Tuning an antibody Fv against an oomycete DUF4145 protein

The starting design is an antibody Fv that sits across a mostly helical face of a DUF4145 domain-containing protein from Oomycota. The structures and binding effects described here, however plausible, are all predicted rather than measured.

Target: MGNVSSKNGFVYSANDYQLAIEASKELEFLLETHFGAHGQGLHERVSSVETSIPVPTVRSIRYVATLRNRLIHDREMRALPDRAMFIKKFDDAMAEINIILEKRRIDAGGGQAPGECIIS

Starting design: VH: QVQLQQPGAELVKPGASVKLSCKASGYTFTDSYIHWVKQRPGRGLEWIGRIFPYNGATKYNEKFKSKATLTVDKPSSTAYMQLSSLTSEDSAVYYCARQNYDLGGIFDYWGQGTTVTVSS VL: QAVVTQESALTTSPGETVTLTCRSSTGAITEEYIVNWVQEKPDHLFTGLIGGTSYRLPGVPARFSGSLIGNKAALTITGAQTEDEAIYFCALDDGEIVVFGGGTKLTVL

Computed backbone of the complex, before any changes:
Amino acid sequence: MGNVSSKNGFVYSANDYQLAIEASKELEFLLETHFGAHGQGLHERVSSVETSIPVPTVRSIRYVATLRNRLIHDREMRALPDRAMFIKKFDDAMAEINIILEKRRIDAGGGQAPGECIIS
Amino acid sequence: QVQLQQPGAELVKPGASVKLSCKASGYTFTDSYIHWVKQRPGRGLEWIGRIFPYNGATKYNEKFKSKATLTVDKPSSTAYMQLSSLTSEDSAVYYCARQNYDLGGIFDYWGQGTTVTVSS
Amino acid sequence: QAVVTQESALTTSPGETVTLTCRSSTGAITEEYIVNWVQEKPDHLFTGLIGGTSYRLPGVPARFSGSLIGNKAALTITGAQTEDEAIYFCALDDGEIVVFGGGTKLTVL
């Protein structure tokens, strides 16, 4: 019973370091792949595309980025101080990104229900 | 060696505008934020805003949103701050400073400051 | 907008441990803030010391450490030296905007 499955296939590691690193990498990937983000870290990547993302979502992404950076750099921080809040901020960001991507899909391909594949 | 080079002084008249420069060298200009900071005697430091040179994305202190405009020129690796409608309250030393969140978010390099004097 | 408050002045002696604090008017300084500490020496010489609350810039002496203590951010100088006499600013950075404190003048006698 180590990991908890995510709504989007993301696995929530029971290890806070792994969780924070993998959450940050997932957001970096989505921003780069679907928004054309650029930068060495998650803060910089979200800044490169922030006009394409709602302000609350940017704030959630920055929360994830800050906590991951704290775990990496702060010798005295050995776990997330609030794992539930970290997961909430990550989930909120993922949900909003998926809403944006689904809207793009609908606008480009015509009004299919979310999750339904037209092109196959 | 990372350097942020600023002119030493600007003398300007009330009601005019001034464009302050901050020439960066010794690193990849588009990888790090440039912040602008105001210092008046006895008043500490006031954050004006920041710009991400990769795409020109800006954030401003609300106090300065109608006073300052931040831009960059990527080919010359130079950040600019234009101050408009100058008054005696704008007489100060203005610094640029570098920040990279992936390196802990530290303000690691500072310009020497430009002293702006607004006199009639 | 938050007001960030620091001690206006502190005096210490060489070899002593001194702690400078940084407090926000809007509440506790939590883990979601990026806390910076910057040193100003004569002729407007600014040097970054700490970022990310506790990350010390390479080349900054190990006697400088940053932390969160209670509702505040803290810069601790363990074994202060005469060259540490300076003005120290904290800055609270939420990833969007930055607020500087008023600065603490540290005297080392």

Numbering runs sequentially along each chain. Antibody residues carry VH or VL, and unlabelled residues belong to the target. VH covers the stretch from H43 to E50 with aromatic side chains and reaches R68 and H73 through CDR-H3. VL lies against R62, Y63, T66, R70 and D74. Each variant is built on the incumbent, the best design so far, and compared with it.

What does VL I34L + VL G52P + VL E96L do?

Result: It ranks far worse, and its pose is uncertain. In the incumbent, VL I34 rests on T66, VL G52 grazes R70 and VL E96 forms a salt bridge with R62. Leucine cannot keep that bridge, and proline restricts the CDR-L2 backbone. Either could contribute.

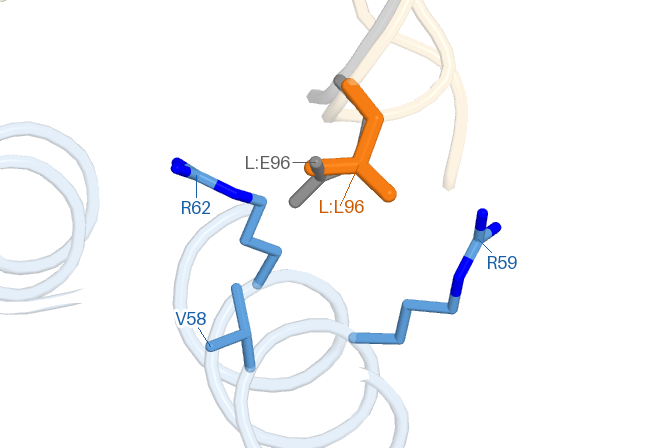
VL E96L laid onto the incumbent's pose near V58, R59 and R62, with the old side chain gray, the new one orange and target residues blue. Only one of the repeated predictions is pictured each time, with dashes for its possible hydrogen bonds; the description keeps to bonds found in a majority of the models.

How does VH D31L + VH F52L + VL E96F fare?

Result: Predicted affinity decreases. No reliable pose emerges, so only the old contacts offer clues. VH D31 has little contact to lose, but VH F52 lays its ring against E44, S47 and S48, and VL E96 again gives up its charge beside R62.

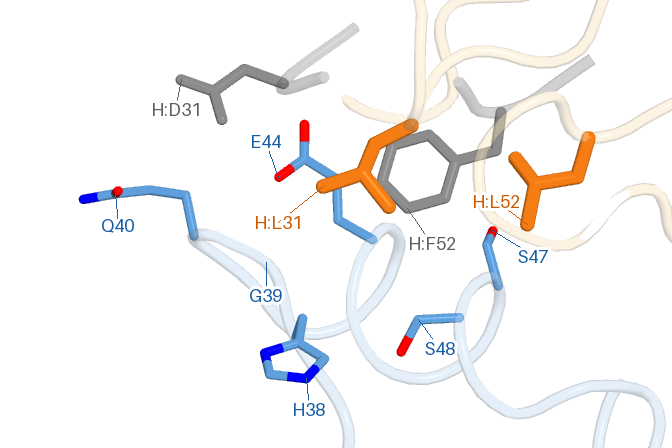
VH F52L and VH D31L with H38, Q40, E44, S47 and S48.

What about VH K59D + VL G95R?

Result: Predicted binding is greatly reduced, with no dependable placement. VH K59 pairs with E50 in the incumbent, and the VL G95 backbone hydrogen-bonds to R62. Both swaps would put like charges together, a plausible source of repulsion.

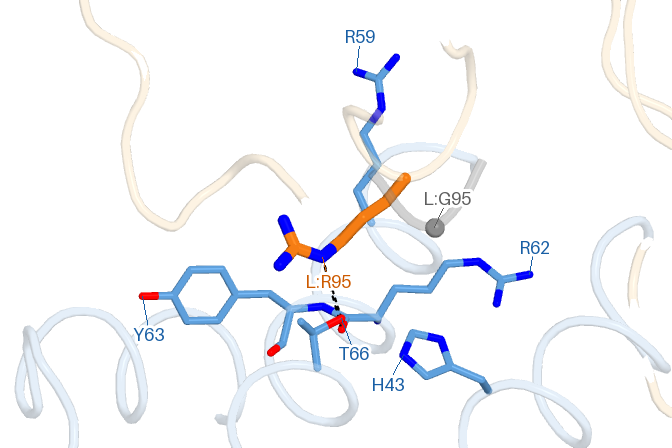
VL G95R with H43, R59, R62, Y63 and T66.

What follows from VH D31G + VH Y101T + VH G104E?

Result: The variant ranks worse, and its position is unresolved. VH D31 and VH G104 only skim the target, whereas VH Y101 packs against H43 and bonds through its backbone to E44 and N69. Threonine probably cannot replace the ring's packing, though the other swaps may also matter.

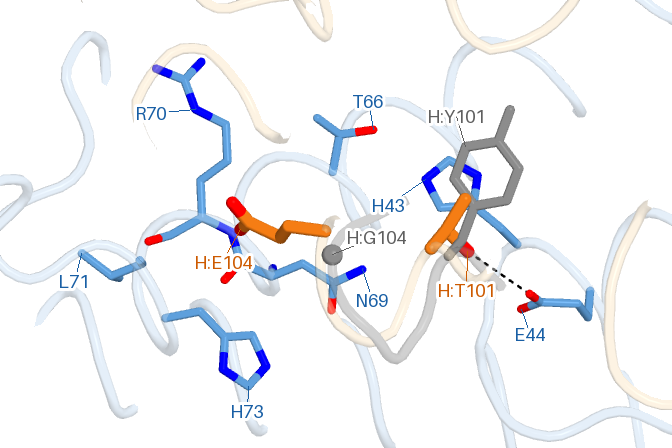
VH Y101T and VH G104E with H43, E44, N69, R70 and H73.

How does VH F52Y + VH D102E + VL G95W compare?

Result: Predicted binding is improved, and this becomes the incumbent. In CDR-L3, VL W95 replaces a backbone bond to R62 with packing against H43 and R62 and a hydrogen bond to H43. Its broad ring plausibly suits those flat side chains.

VH Y52 keeps only the E44 contact. VH E102 retains the backbone bond to H73 but loses the R68 salt bridge and sits near the like-charged E44. Elsewhere, VH Y33 and VH N55 lose bonds to S47 and S48, while VL E31 pairs with R70, VL D94 pairs with R59, and the VL G52 backbone bonds to R70. The gain seems to lie on the VL side, though no swap is isolated.

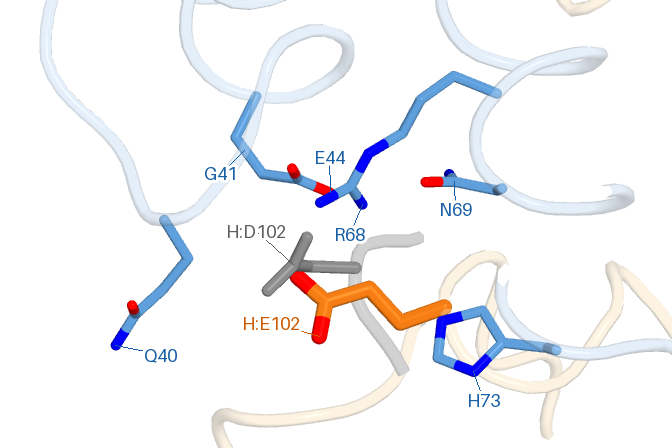
VH D102E with G41, E44, R68, N69 and H73.

What happens with VH L103E + VL S54R + VL D94T?

Result: Predicted affinity decreases sharply, and the pose cannot be trusted. VH L103 and VL S54 make only glancing contacts in the incumbent. Threonine cannot keep the VL D94 salt bridge to R59, and VL R54 would bring positive charge near R70, so electrostatics is a reasonable suspect.

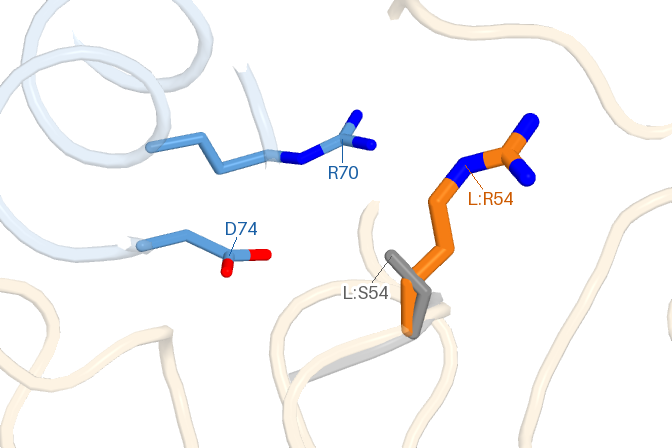
VL S54R laid onto the incumbent's pose beside R70 and D74.

And VH E102S + VL W95N + VL I97T?

Result: This ranks worse. The pose shifts, and VH S102 only brushes H73, where glutamate had a backbone bond. VL N95 still meets R62 but loses H43, consistent with the larger ring being useful. VL position 97 has no stable contact in either form.

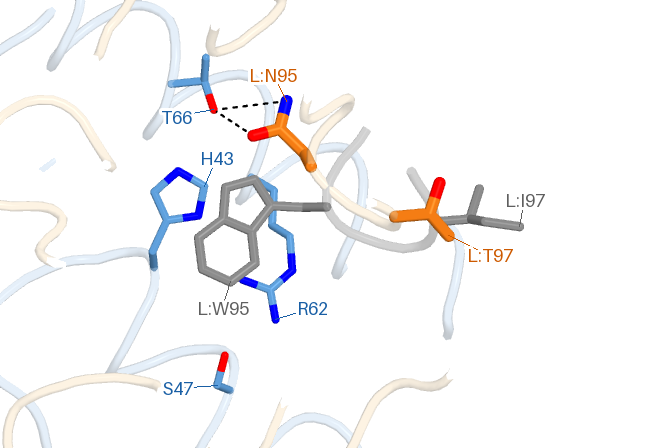
VL W95N and VL I97T with H43, S47, R62 and T66.

What does VL S54Y + VL E96D change?

Result: Predicted affinity increases, and both swaps carry forward. In CDR-L2, VL Y54 packs against R70, which serine scarcely reached; aromatic rings often lie well against arginine. The shorter VL D96 trades the R62 salt bridge for one with R59, touches V55 and escapes the like charge of E50.

The Fv also shifts. VH Y33 gains hydrogen bonds to E50 and R62, while the VH K59 bridge to E50 and the VH Y52 contact with E44 disappear. The benefit may lie partly in this new seating.

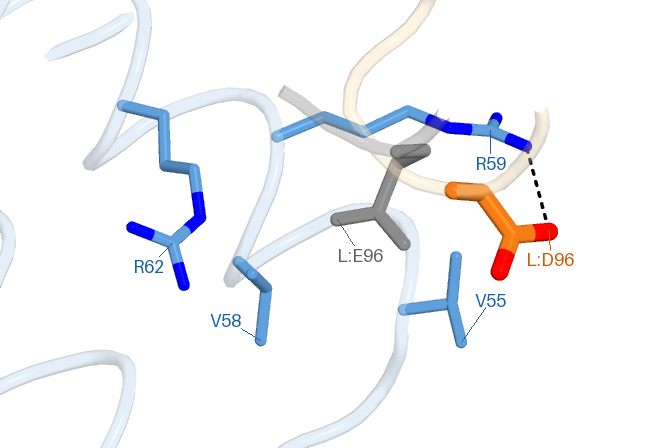
VL E96D with V55, V58, R59 and R62.

Where does VL D94E + VL I97T land?

Result: It ranks far worse. VL D94 holds R59 by a salt bridge and a backbone hydrogen bond, but VL E94 hardly reaches it in this variant. VL T97, like the isoleucine, has no lasting target contact. Losing the hold on R59 may explain the drop, but which swap causes it is unclear.

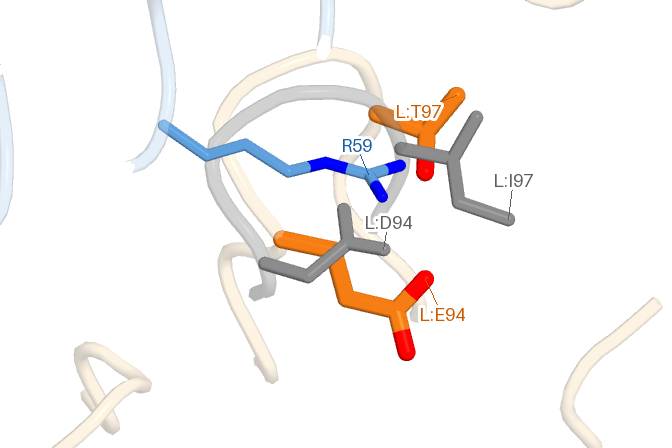
VL D94E and VL I97T with R59.

How about VH Y101L + VH E102D + VL G52P?

Result: Predicted binding is much reduced. VH L101 keeps the packing on H43 and E44 but cannot supply tyrosine's hydrogen bond to S47. VH D102 exchanges a bond to H73 for a backbone bond to N69 and sits close to the acidic E44. VL P52 adds packing on T66 and R70, but that does not rescue the combination.

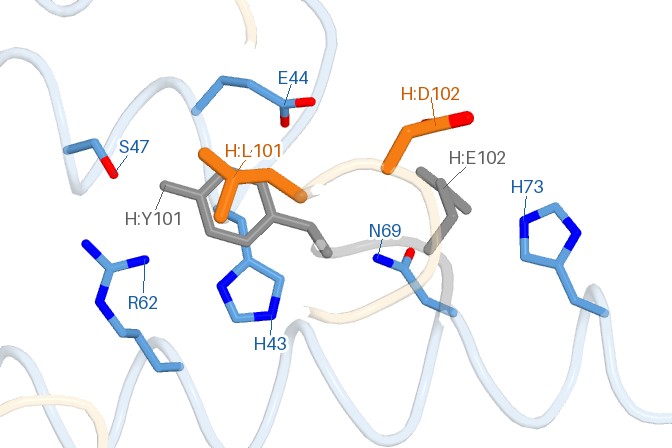
VH Y101L and VH E102D with H43, E44, S47, N69 and H73.

What comes of VH D31Y + VH I106P + VL D94E?

Result: The variant ranks better and takes over as incumbent. In CDR-H1, VH Y31 packs against E44, replacing an acid that barely reached that negative residue. VH position 106 has no steady contact before or after, so any effect of proline is probably on the shape of CDR-H3. VL Y55 gains a hydrogen bond to D74, while VL W95 loses its packing on H43.

This time VL E94 keeps both bonds to R59 and adds packing. Glutamate can evidently fit here, so the earlier drop may reflect VL I97T or the different surrounding residues.

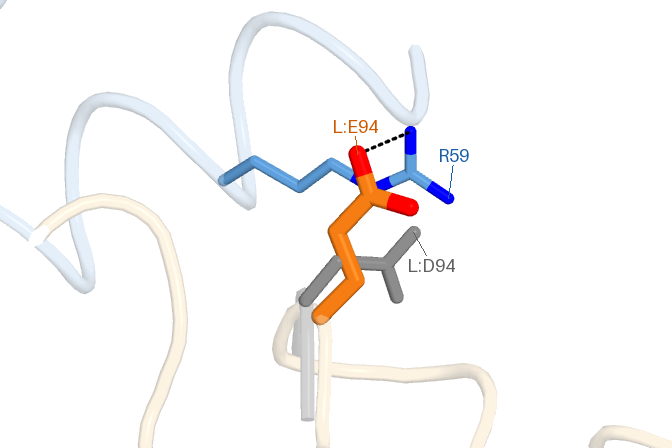
VL D94E with R59.

How does VH Y33E + VH Y101K + VL Y54I perform?

Result: Predicted affinity decreases steeply, and the pose moves. VH Y33 bonds to S47, E50 and R62, but glutamate keeps only S47. VH K101 still touches H43, yet puts a positive charge by R62, where tyrosine packed. VL I54 meets D74 instead of R70. Each lost ring costs an arginine contact, which may account for the decline.

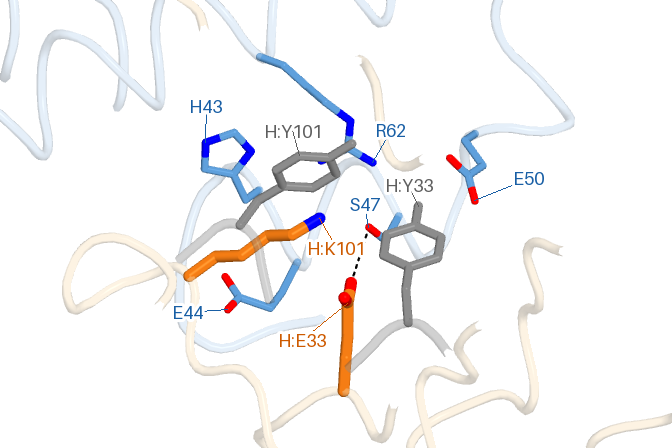
VH Y101K and VH Y33E with H43, E44, S47, E50 and R62.

What is the effect of VL G52Q + VL Y55L?

Result: It ranks far worse. VL Q52 touches T66 but loses glycine's backbone bond to R70. VL L55 makes no steady contact, whereas tyrosine packs against R70 and D74 and hydrogen-bonds to D74. Together they appear to loosen CDR-L2 from this patch.

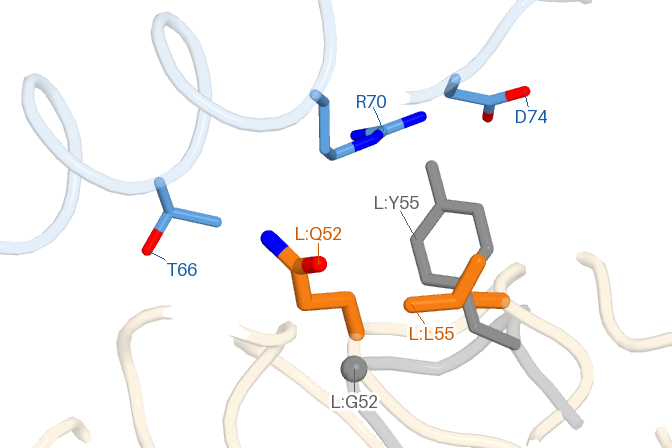
VL Y55L and VL G52Q with T66, R70 and D74.

What about VL E31L + VL Y55R?

Result: Predicted binding is strongly reduced. In a shifted pose, VL L31 touches P81 and bonds to R70 through its backbone, but the salt bridge is gone. VL R55 only grazes H73 and forms no pair with D74. New contacts elsewhere, including a bridge from VH E102 to R68, apparently do not compensate.

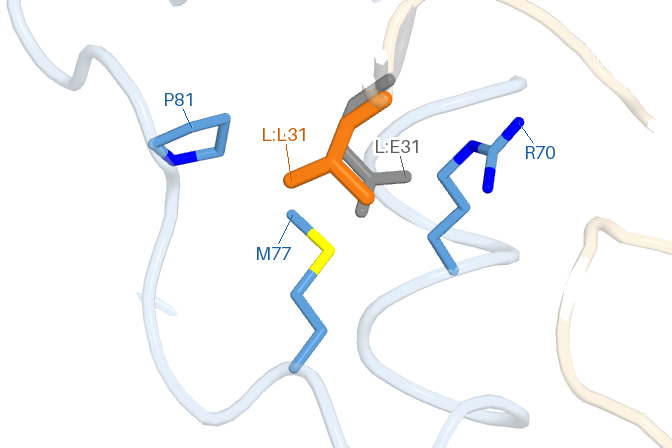
VL E31L with R70, M77 and P81, the old binder laid onto the new pose.

How does VH E102I + VL G52D turn out?

Result: The variant ranks far worse, with no clear pose. In the incumbent, VH E102 hydrogen-bonds to N69 and to the backbone of L42, H43 and E44. It probably caps the start of that helix, which isoleucine's side chain cannot do. Aspartate may also disturb the VL G52 backbone bond to R70.

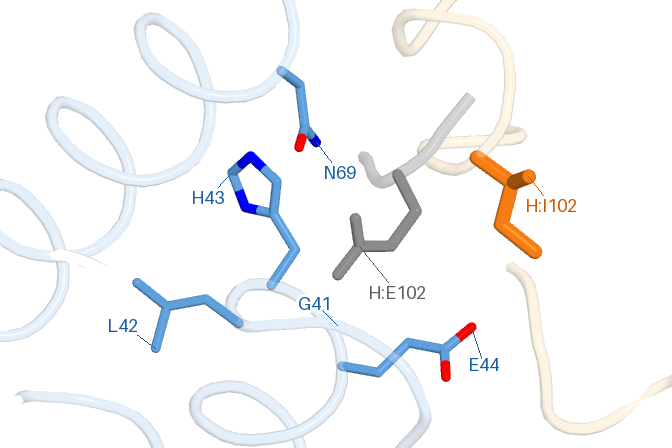
VH E102I laid onto the incumbent's pose with G41, L42, H43, E44 and N69.

The best design overall is the standing incumbent, which ranks far better than the start and has a confidently predicted interface. It carries VH D31Y + F52Y + D102E + I106P and VL S54Y + D94E + G95W + E96D.

Final design: VH: QVQLQQPGAELVKPGASVKLSCKASGYTFTYSYIHWVKQRPGRGLEWIGRIYPYNGATKYNEKFKSKATLTVDKPSSTAYMQLSSLTSEDSAVYYCARQNYELGGPFDYWGQGTTVTVSS VL: QAVVTQESALTTSPGETVTLTCRSSTGAITEEYIVNWVQEKPDHLFTGLIGGTYYRLPGVPARFSGSLIGNKAALTITGAQTEDEAIYFCALDEWDIVVFGGGTKLTVL

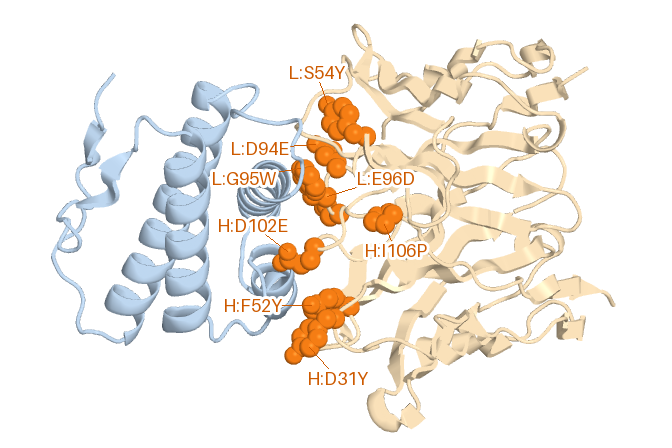
The final complex, with the target pale blue, the binder pale orange and side chains that differ from the start as orange spheres.

The predictions favor meeting this target's arginines with acids and aromatic rings. R59 takes acids at VL 94 and VL 96. R62 takes VL W95, VH Y101 and a hydrogen bond from VH Y33. R70 takes VL E31, tyrosines at VL 54 and VL 55, and the backbone of VL G52. Across the interface, the models favor glutamate at VH 102 against the start of the helix at L42, and tyrosines at VH 31, 33, 52 and 54 along H38, E44, S47 and S48.

They disfavor adding positive charge near the arginines, removing the CDR-L3 acids, and replacing VH Y101, VL Y55 or VL G52. Every swap came with others, so these are patterns across variants rather than proven effects of single residues.